The target is an FHA domain-containing protein from Chloroflexota, possibly just one domain of it.

Target sequence: MIALSSLHDIVAACANAAPLGIGGLAGLLGLFSRRRSPRAPAAYLLIGGKRFPLNEPIRLGRTSWYRITGKSVADLAEDHAEIFRAPDGMWEARLLEGEHMFVDGRRSRHNRLRSGATISLGKSQQVVFQFVLQN

Starting nanobody, numbered sequentially along the chain, as is the target: QVQLQESGGGLVQPGGSLRLSCAASGTSVSINTMGWYRQAPGKERELVASISSDGRLYYAESVEGRFTISRDNVKNTLYLQMNSLKPEDTAMYYCRDLTTMSWGQGTQVTVSS

Here is the predicted structure of the unmutated complex.
Amino acid sequence: MIALSSLHDIVAACANAAPLGIGGLAGLLGLFSRRRSPRAPAAYLLIGGKRFPLNEPIRLGRTSWYRITGKSVADLAEDHAEIFRAPDGMWEARLLEGEHMFVDGRRSRHNRLRSGATISLGKSQQVVFQFVLQN
Amino acid sequence: QVQLQESGGGLVQPGGSLRLSCAASGTSVSINTMGWYRQAPGKERELVASISSDGRLYYAESVEGRFTISRDNVKNTLYLQMNSLKPEDTAMYYCRDLTTMSWGQGTQVTVSS
Repeated sequence: MIALSSLHDIVAACANAAPLGIGGLAGLLGLFSRRRSPRAPAAYLLIGGKRFPLNEPIRLGRTSWYRITGKSVADLAEDHAEIFRAPDGMWEARLLEGEHMFVDGRRSRHNRLRSGATISLGKSQQVVFQFVLQN
Repeated sequence: QVQLQESGGGLVQPGGSLRLSCAASGTSVSINTMGWYRQAPGKERELVASISSDGRLYYAESVEGRFTISRDNVKNTLYLQMNSLKPEDTAMYYCRDLTTMSWGQGTQVTVSS
């Protein structure tokens, strides 16, 4: 269906990665296959008290909000805003088609996100969620 | 289940004051982000003030300096102190738990001579 359905599906399916056993160069590189980079902190949106993992950029708008919450909100654009990870590793929010976004109460078109940030969309700010990094 | 019950609305003259209360159960006003919204006739419900879980405050420009949001963690109650009230503050006022997106039932505030 749409990307928000796959976000939910990704959360539910994380535990089942059936490996295809692969030989060859993997045997030699097995000494280095231990992943060196520590995993980045898990990022989530809290929407209605429920956690939605952020594995990729997410676009929030009228259709996606309705699919997440069952609520229609008139002052959302279809692709209202985006939550994404910038090249320097920091998460950010930016407006796309929408005219109003607020991060921790401050009106903004583009903002870096700290863990615990409250984000709202639309002039009436009825669309509200939180960004969380889990250590 | 979250229950939010507002009280303290009423009729007041311009320049007057009211204090709204929102008694909460099934949620924590000290842990969750909480807010007050209002809906004037013919308008959409809009955020007036909020207090985040770590205590950061937000006020709509139209009420800045006149309204104060606060909470009493012992009573699990959210407050909105409204001073210097104007006729344009007339609305139904709603408490909302912004973390769970739960609404209260509303209390009417009417500012009129």

Every structure here is computed, and every shift in binding is predicted rather than measured.

## Binder positions 54, 58 and 101

What p.Asp54Gly, p.Tyr58Asn and p.Met101Gly produce is weaker predicted binding. In the starting binder's CDR2, Asp54 forms a salt bridge with target Arg114, and Tyr58 hydrogen bonds to target Gln125. In CDR3, Met101 rests against target Gly48, Trp65 and Thr69. The mutant cannot be placed reliably, so we have no new contacts to inspect, and we keep the starting design.

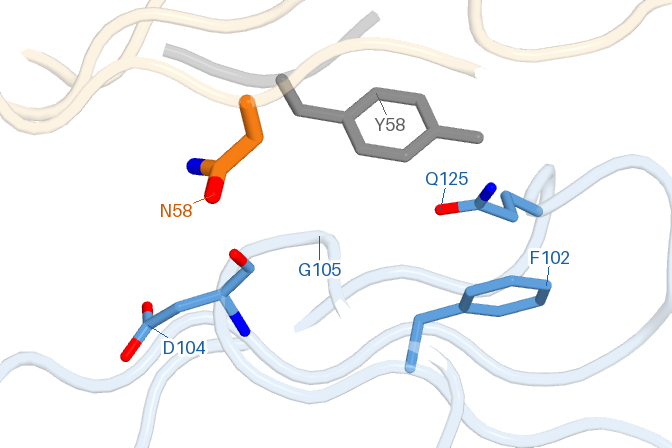
Here is p.Tyr58Asn near target Gly105 and Gln125, with the old side chain gray, the new one orange and target residues blue. These views use one predicted model apiece and draw its polar contacts as dashes; the text counts only contacts that most of the models share.

## Binder positions 99 and 100

Next we evaluate p.Thr99Ala with p.Thr100Ser. This mutant is predicted to bind far more weakly than the best design so far. Binder Thr99 pairs its backbone with that of target Gly49, while Thr100 only grazes the target. Both changes remove β-branching, which may help hold CDR3 extended, but with no dependable model of the complex, that is conjecture.

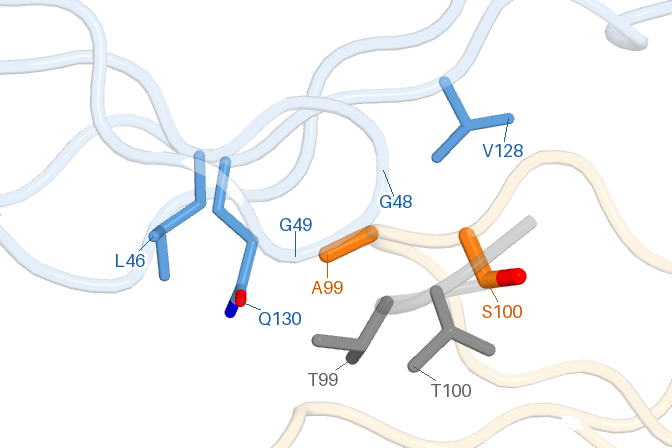
We see p.Thr99Ala and p.Thr100Ser beside target Gly48 and Gly49.

## Binder positions 98 to 100

As for p.Leu98Tyr, p.Thr99Ile and p.Thr100Ala, the binder ends up with much worse predicted binding. Its Leu98 makes a hydrophobic contact with Val128, on a target strand. Tyrosine may be too bulky there, though its neighbors change too and the mutant's position is uncertain.

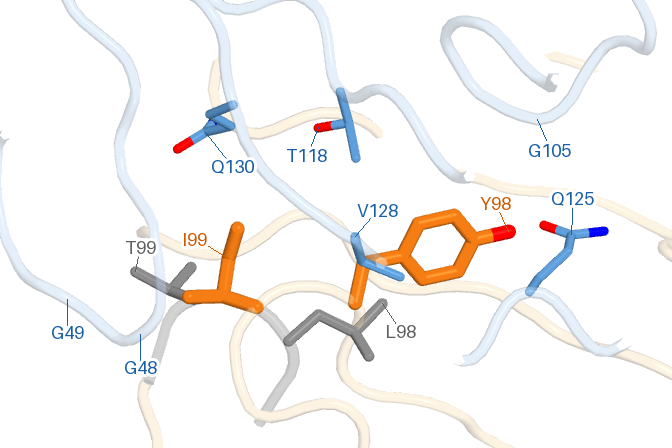
These are p.Thr99Ile and p.Leu98Tyr near target Gly49, Val128 and Gln130.

## Binder positions 56 and 99

With p.Arg56His and p.Thr99Val in place, predicted binding is stronger than for the best design so far. Binder Arg56 has a salt bridge with target Asp104, but also lies near the positive target Arg114. Histidine instead hydrogen bonds to the backbone of target Gly105 and leans on Arg106, which now pairs with binder Asp54.

Binder Val99 trades the backbone bond to target Gly49 for contact with Gln130. Elsewhere, binder Glu44 gains a hydrogen bond to target Gln126, and binder Tyr58 loses its bond to Gln125. Less charge repulsion and better packing could each contribute, and we carry both changes forward.

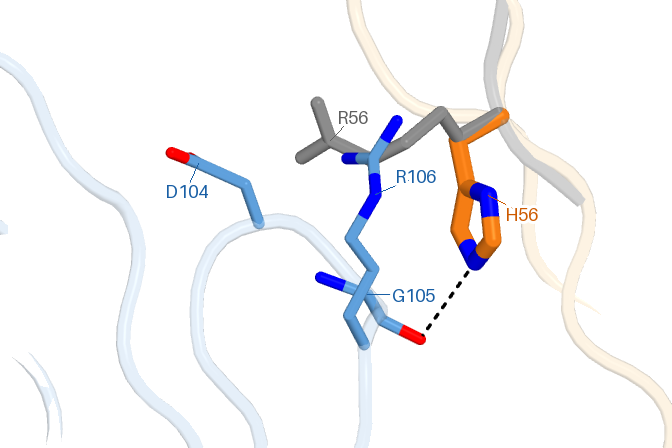
With the old binder laid onto the new pose, p.Arg56His appears beside target Asp104, Gly105 and Arg106.

## Positions 56 and 99 again

Here we examine p.His56Phe with p.Val99Thr. Predicted binding is greatly diminished. Phenylalanine cannot make histidine's hydrogen bond to target Gly105, and threonine puts a hydroxyl where valine meets target Gln130. Either might matter, but no trustworthy arrangement emerges to tell us.

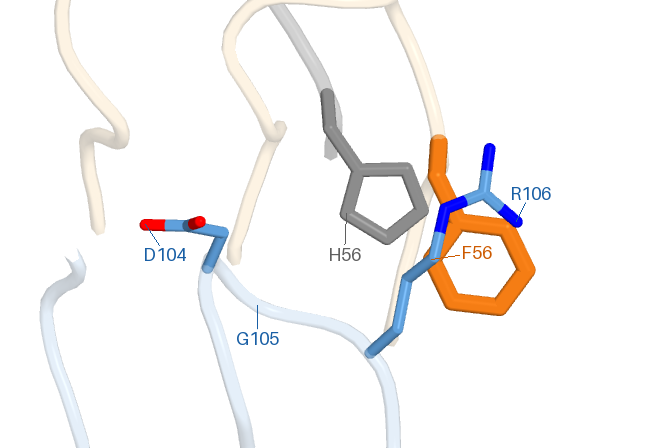
This is p.His56Phe next to target Asp104, Gly105 and Arg106.

## Binder positions 33, 57 and 58

What p.Thr33Trp, p.Leu57Lys and p.Tyr58Asn give us is weaker modelled binding. In CDR1, Thr33 hardly reaches target Thr118, whereas tryptophan spreads across target Phe102, Gly105, Thr118, Ser120 and Gln125. Binder position 58 swaps contact with Phe102 for a hydrogen bond to Gly105's backbone, and position 57 makes no lasting contact either way.

Meanwhile, the binder's framework loses hydrogen bonds from Glu44 to target Gln126 and from Leu47 to target Ser124. Those losses may outweigh the added packing.

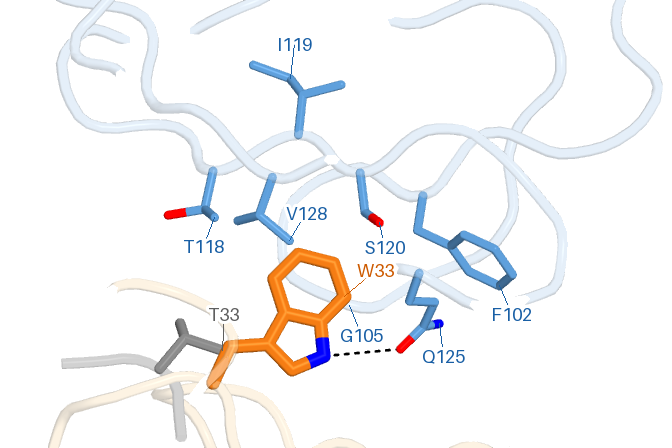
We see p.Thr33Trp among target Phe102, Thr118, Ser120 and Gln125.

## Binder positions 98 and 99

We now evaluate p.Leu98Val with p.Val99Ile. This mutant is expected to bind much more weakly than the best design so far. Yet binder Val98 still touches target Val128, and Ile99 keeps target Gln130 while adding Leu46 and a backbone bond to Gly49. The contacts do not explain this result.

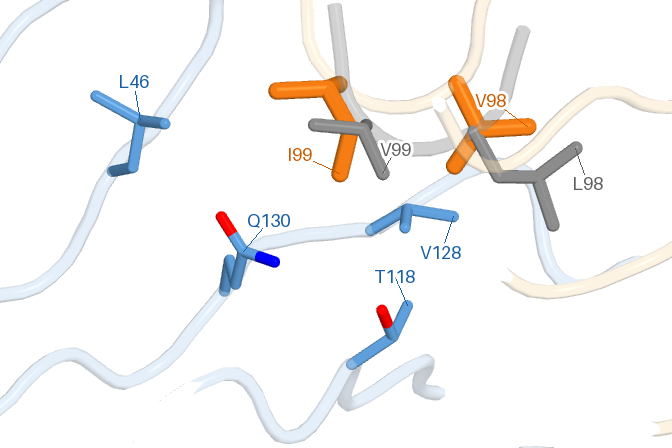
Here are p.Val99Ile and p.Leu98Val against target Leu46, Val128 and Gln130.

## Binder positions 96 and 99

As for p.Arg96Tyr with p.Val99Ala, modelled binding comes out far worse. Arg96, in CDR3, hydrogen bonds to the backbone of target Gln126, a job suited to its long, flexible side chain. A rigid tyrosine may not manage it, and alanine offers target Gln130 less surface than valine. The mutant finds no convincing placement.

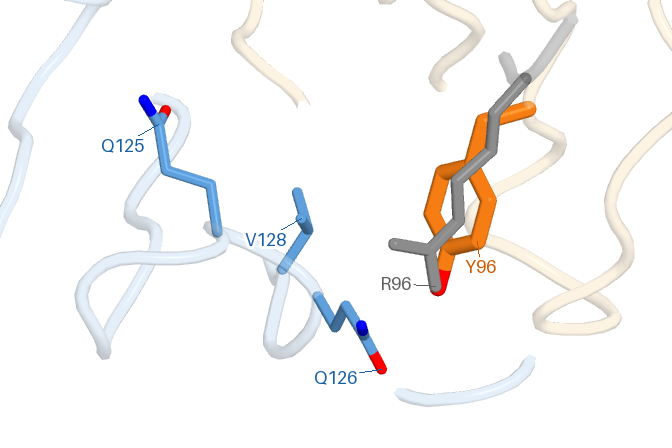
This is p.Arg96Tyr near target Gln125, Gln126 and Val128.

## Binder positions 96 and 98

With p.Arg96Glu and p.Leu98Val in place, predicted binding is far weaker than for the best design so far. Glutamate cannot donate arginine's hydrogen bond to target Gln126, and the whole binder shifts. Its Val98 moves from target Val128 to Gln130, and its framework Tyr37 lets go of target Gln125. This suggests that the original pair helps keep the binder aligned.

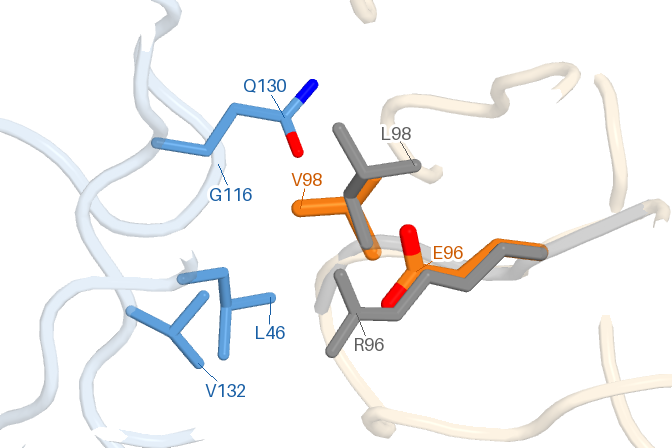
With the old binder laid onto the new pose, p.Leu98Val and p.Arg96Glu appear near target Leu46, Gln130 and Val132.

## Binder positions 56 and 101

Now consider p.His56Arg with p.Met101Gly. Binding is predicted to drop sharply. Arginine replaces the histidine bonded to target Gly105, and glycine removes the side chain lying against target Ile47 and Gly48. As with the earlier Gly101 mutant, the complex cannot be modelled with confidence, hinting that this position needs a side chain.

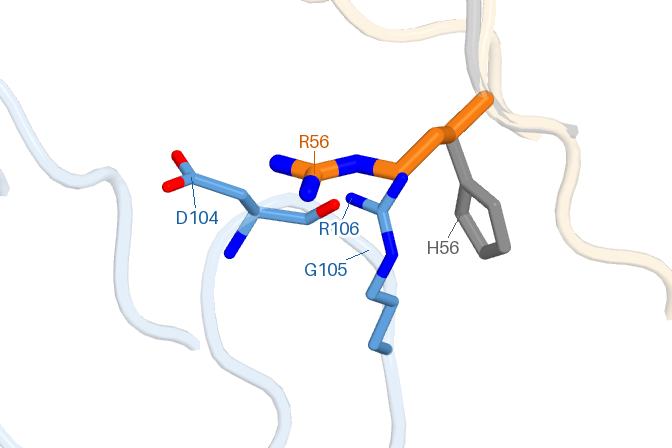
With the mutant laid onto the earlier design's pose, p.His56Arg sits near target Asp104, Gly105 and Arg106.

## Binder positions 54, 58 and 100

What p.Asp54Leu, p.Tyr58Trp and p.Thr100His yield is much weaker predicted binding. Binder Trp58 leaves target Phe102 for Gly105 and Gln125, and His100 settles against target Gly49. But leucine gives up the salt bridge to target Arg106, and binder His56 loses Gly105. The larger ring may be displacing its neighbor.

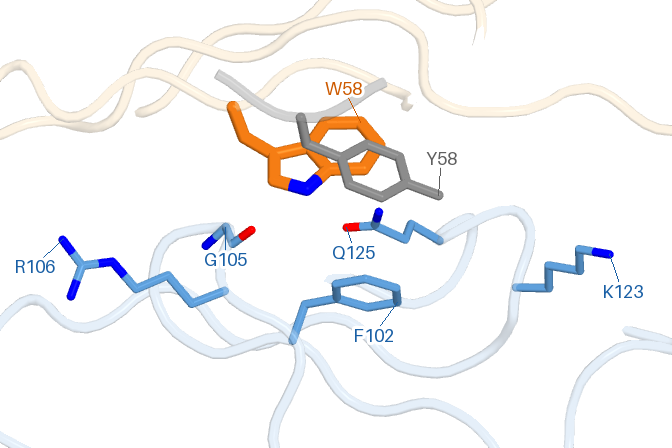
We see p.Tyr58Trp among target Phe102, Gly105 and Gln125.

## Back to positions 56 and 99

Next we evaluate p.His56Arg with p.Val99Leu. The mutant is predicted to bind more weakly than the best design so far. Binder Leu99 reaches target Leu46 as well as Gln130. However, Arg56 forfeits histidine's bond to target Gly105 and brings positive charge close to target Arg106, whose salt bridge with binder Asp54 disappears. Repulsion in this arrangement is a plausible cost.

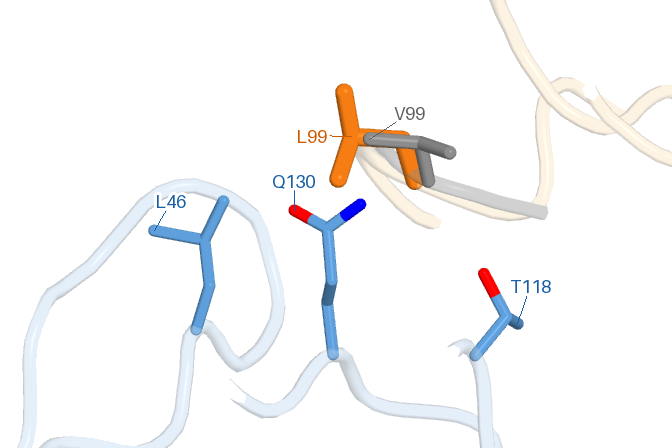
Here is p.Val99Leu beside target Leu46, Thr118 and Gln130.

## Binder positions 54 and 101

As for p.Asp54Gln with p.Met101Ser, the binder is expected to end up far worse at binding. Neutral glutamine loses the salt bridge to target Arg106, and binder His56 comes away from target Gly105. Small, polar serine just brushes target Gly48, where methionine covers both it and Ile47. Both ends of the interface seem to loosen.

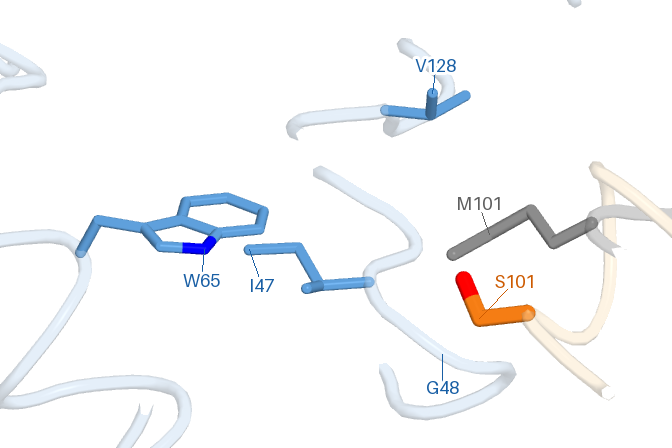
This is p.Met101Ser near target Ile47, Gly48 and Trp65.

## Binder positions 56, 58 and 96

With p.His56Phe, p.Tyr58Thr and p.Arg96Lys in place, computed binding is far weaker than for the best design so far. The old side chains engage target Gly105, Phe102 and Gln126, respectively, and we have no reliable view of the new ones. Lysine keeps arginine's charge, but may lack the reach for its hydrogen bond.

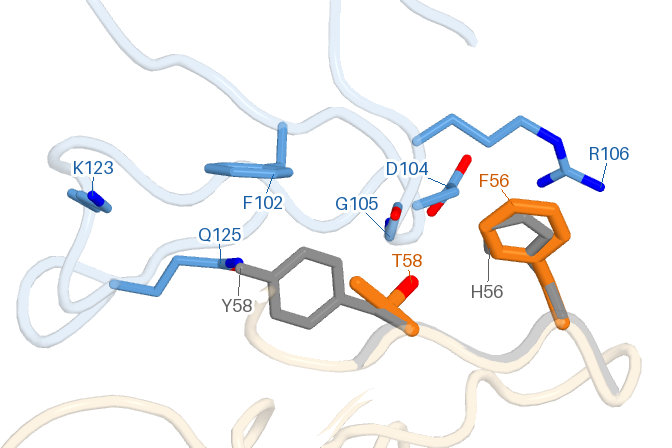
With the mutant laid onto the earlier design's pose, p.Tyr58Thr and p.His56Phe appear near target Phe102, Gly105 and Arg106.

## Binder positions 54, 96 and 98

Here we examine p.Asp54Ser, p.Arg96Trp and p.Leu98Phe. Predicted binding is heavily diminished. Serine removes the charge facing target Arg106, and aromatic rings replace the flexible side chains meeting target Gln126 and Val128. Crowding is possible, but the mutant's placement is too uncertain to say.

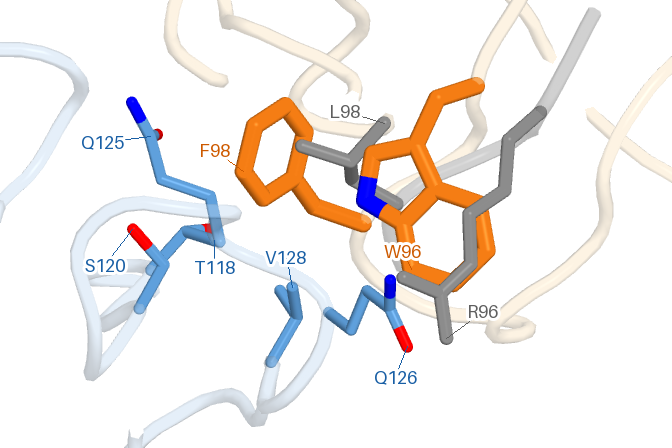
We see p.Leu98Phe and p.Arg96Trp near target Gln125, Gln126 and Val128.

## Binder positions 58 and 101

What p.Tyr58Asn and p.Met101Leu produce is much tighter predicted binding. Binder Asn58 lies against target Gly105 instead of Phe102. Leu101 keeps target Gly48 and exchanges Ile47 for Trp65, a helix residue whose ring suits a hydrophobic partner. The backbone of binder Val99 now hydrogen bonds to those of target Gly48 and Gly49, and that of binder Leu98 bonds to target Gln130.

This comes despite binder Asp54 losing its salt bridge and His56 losing target Gly105. A better seated CDR3 is a likely reason, although neither change is tested alone. We keep both.

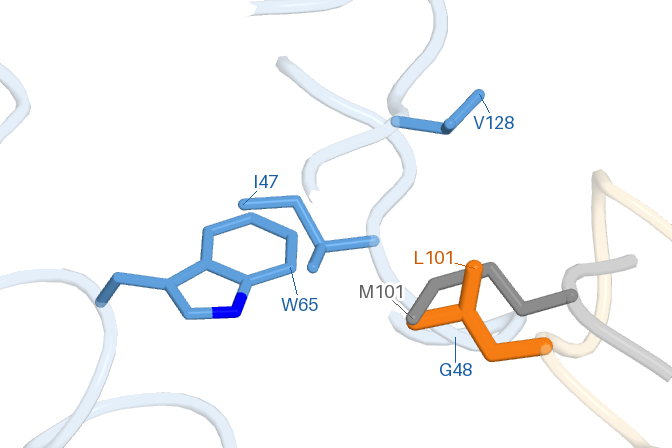
Here is p.Met101Leu beside target Ile47, Gly48 and Trp65.

## Binder positions 33 and 96

We evaluate p.Thr33Ser with p.Arg96Ser. This mutant is predicted to bind far more weakly than the best design so far. Binder Ser33 gains a hydrogen bond to target Thr118, but Ser96 no longer reaches target Gln126, and binder Leu98 loses its bond to target Gln130. Again, arginine looks hard to replace at this position.

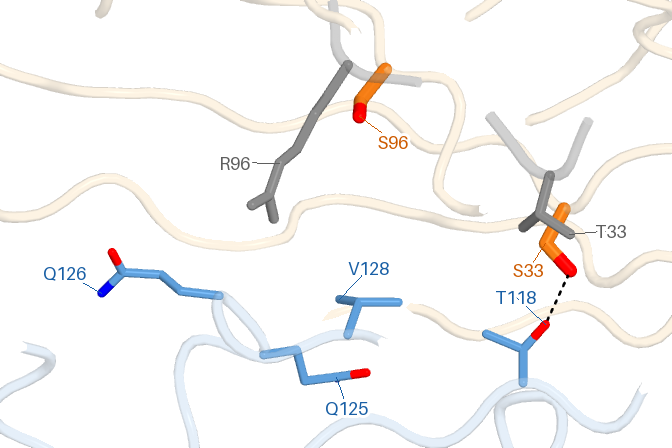
These are p.Arg96Ser and p.Thr33Ser near target Thr118, Gln126 and Val128.

## Binder positions 33, 54 and 56

As for p.Thr33Trp, p.Asp54Gly and p.His56Arg, the binder ends up with better predicted binding. Where threonine scarcely meets target Thr118, tryptophan covers the strand residues Thr118, Val128, Phe129 and Gln130. Binder Asp54 by now only skims target Arg114, so glycine probably sacrifices little. Arg56 rests against target Asp104 in place of histidine's bond to its backbone, and binder Leu98 loses its bond to Gln130.

Each of these changes appears earlier in a losing mutant, so context seems to matter. This time tryptophan lies on a different patch and the framework's hydrogen bonds survive. We keep all three.

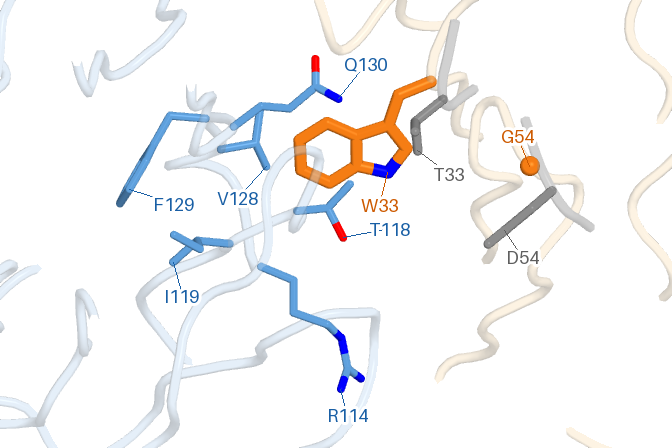
We see p.Thr33Trp and p.Asp54Gly near target Arg114, Thr118, Val128, Phe129 and Gln130.

## What the predictions favor

That mutant is the best design overall, with a confidently modelled interface and far stronger predicted binding than the start. It carries p.Thr33Trp, p.Asp54Gly, p.Tyr58Asn, p.Thr99Val and p.Met101Leu, with position 56 back to arginine.

Final sequence: QVQLQESGGGLVQPGGSLRLSCAASGTSVSINWMGWYRQAPGKERELVASISSGGRLNYAESVEGRFTISRDNVKNTLYLQMNSLKPEDTAMYYCRDLVTLSWGQGTQVTVSS

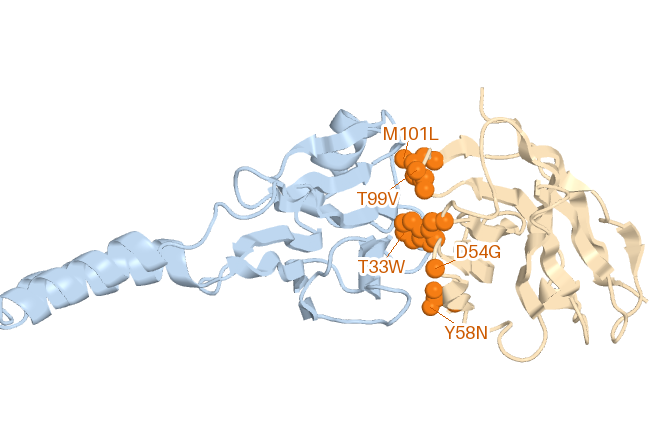
The whole final complex has the target in pale blue, the binder in pale orange and the side chains that differ from the start as orange spheres.

So what does this target want? The predictions favor a grip on its Ser124 to Gln126 loop, supplied by binder Tyr37 and Glu44 to Leu47, which are never varied, and by Arg96 as a long hydrogen bond donor. They favor hydrophobic side chains in CDR3: Leu98 against target Val128, Val99 with its backbone paired to target Gly48 and Gly49, and Leu101 against target Trp65. Binder Trp33 can then cover the strands around target Thr118 and Val128. In CDR2, a compact Asn58 fits beside target Gly105, histidine or arginine can serve at 56 depending on the surroundings, and the salt bridge from 54 is dispensable.

Because changes always come in groups, the warnings are inferences. The predictions argue against replacing binder Arg96, Leu98 or Thr100, shrinking 101 to glycine or serine, putting phenylalanine at 56, or gaining new contacts at the expense of the framework's grip.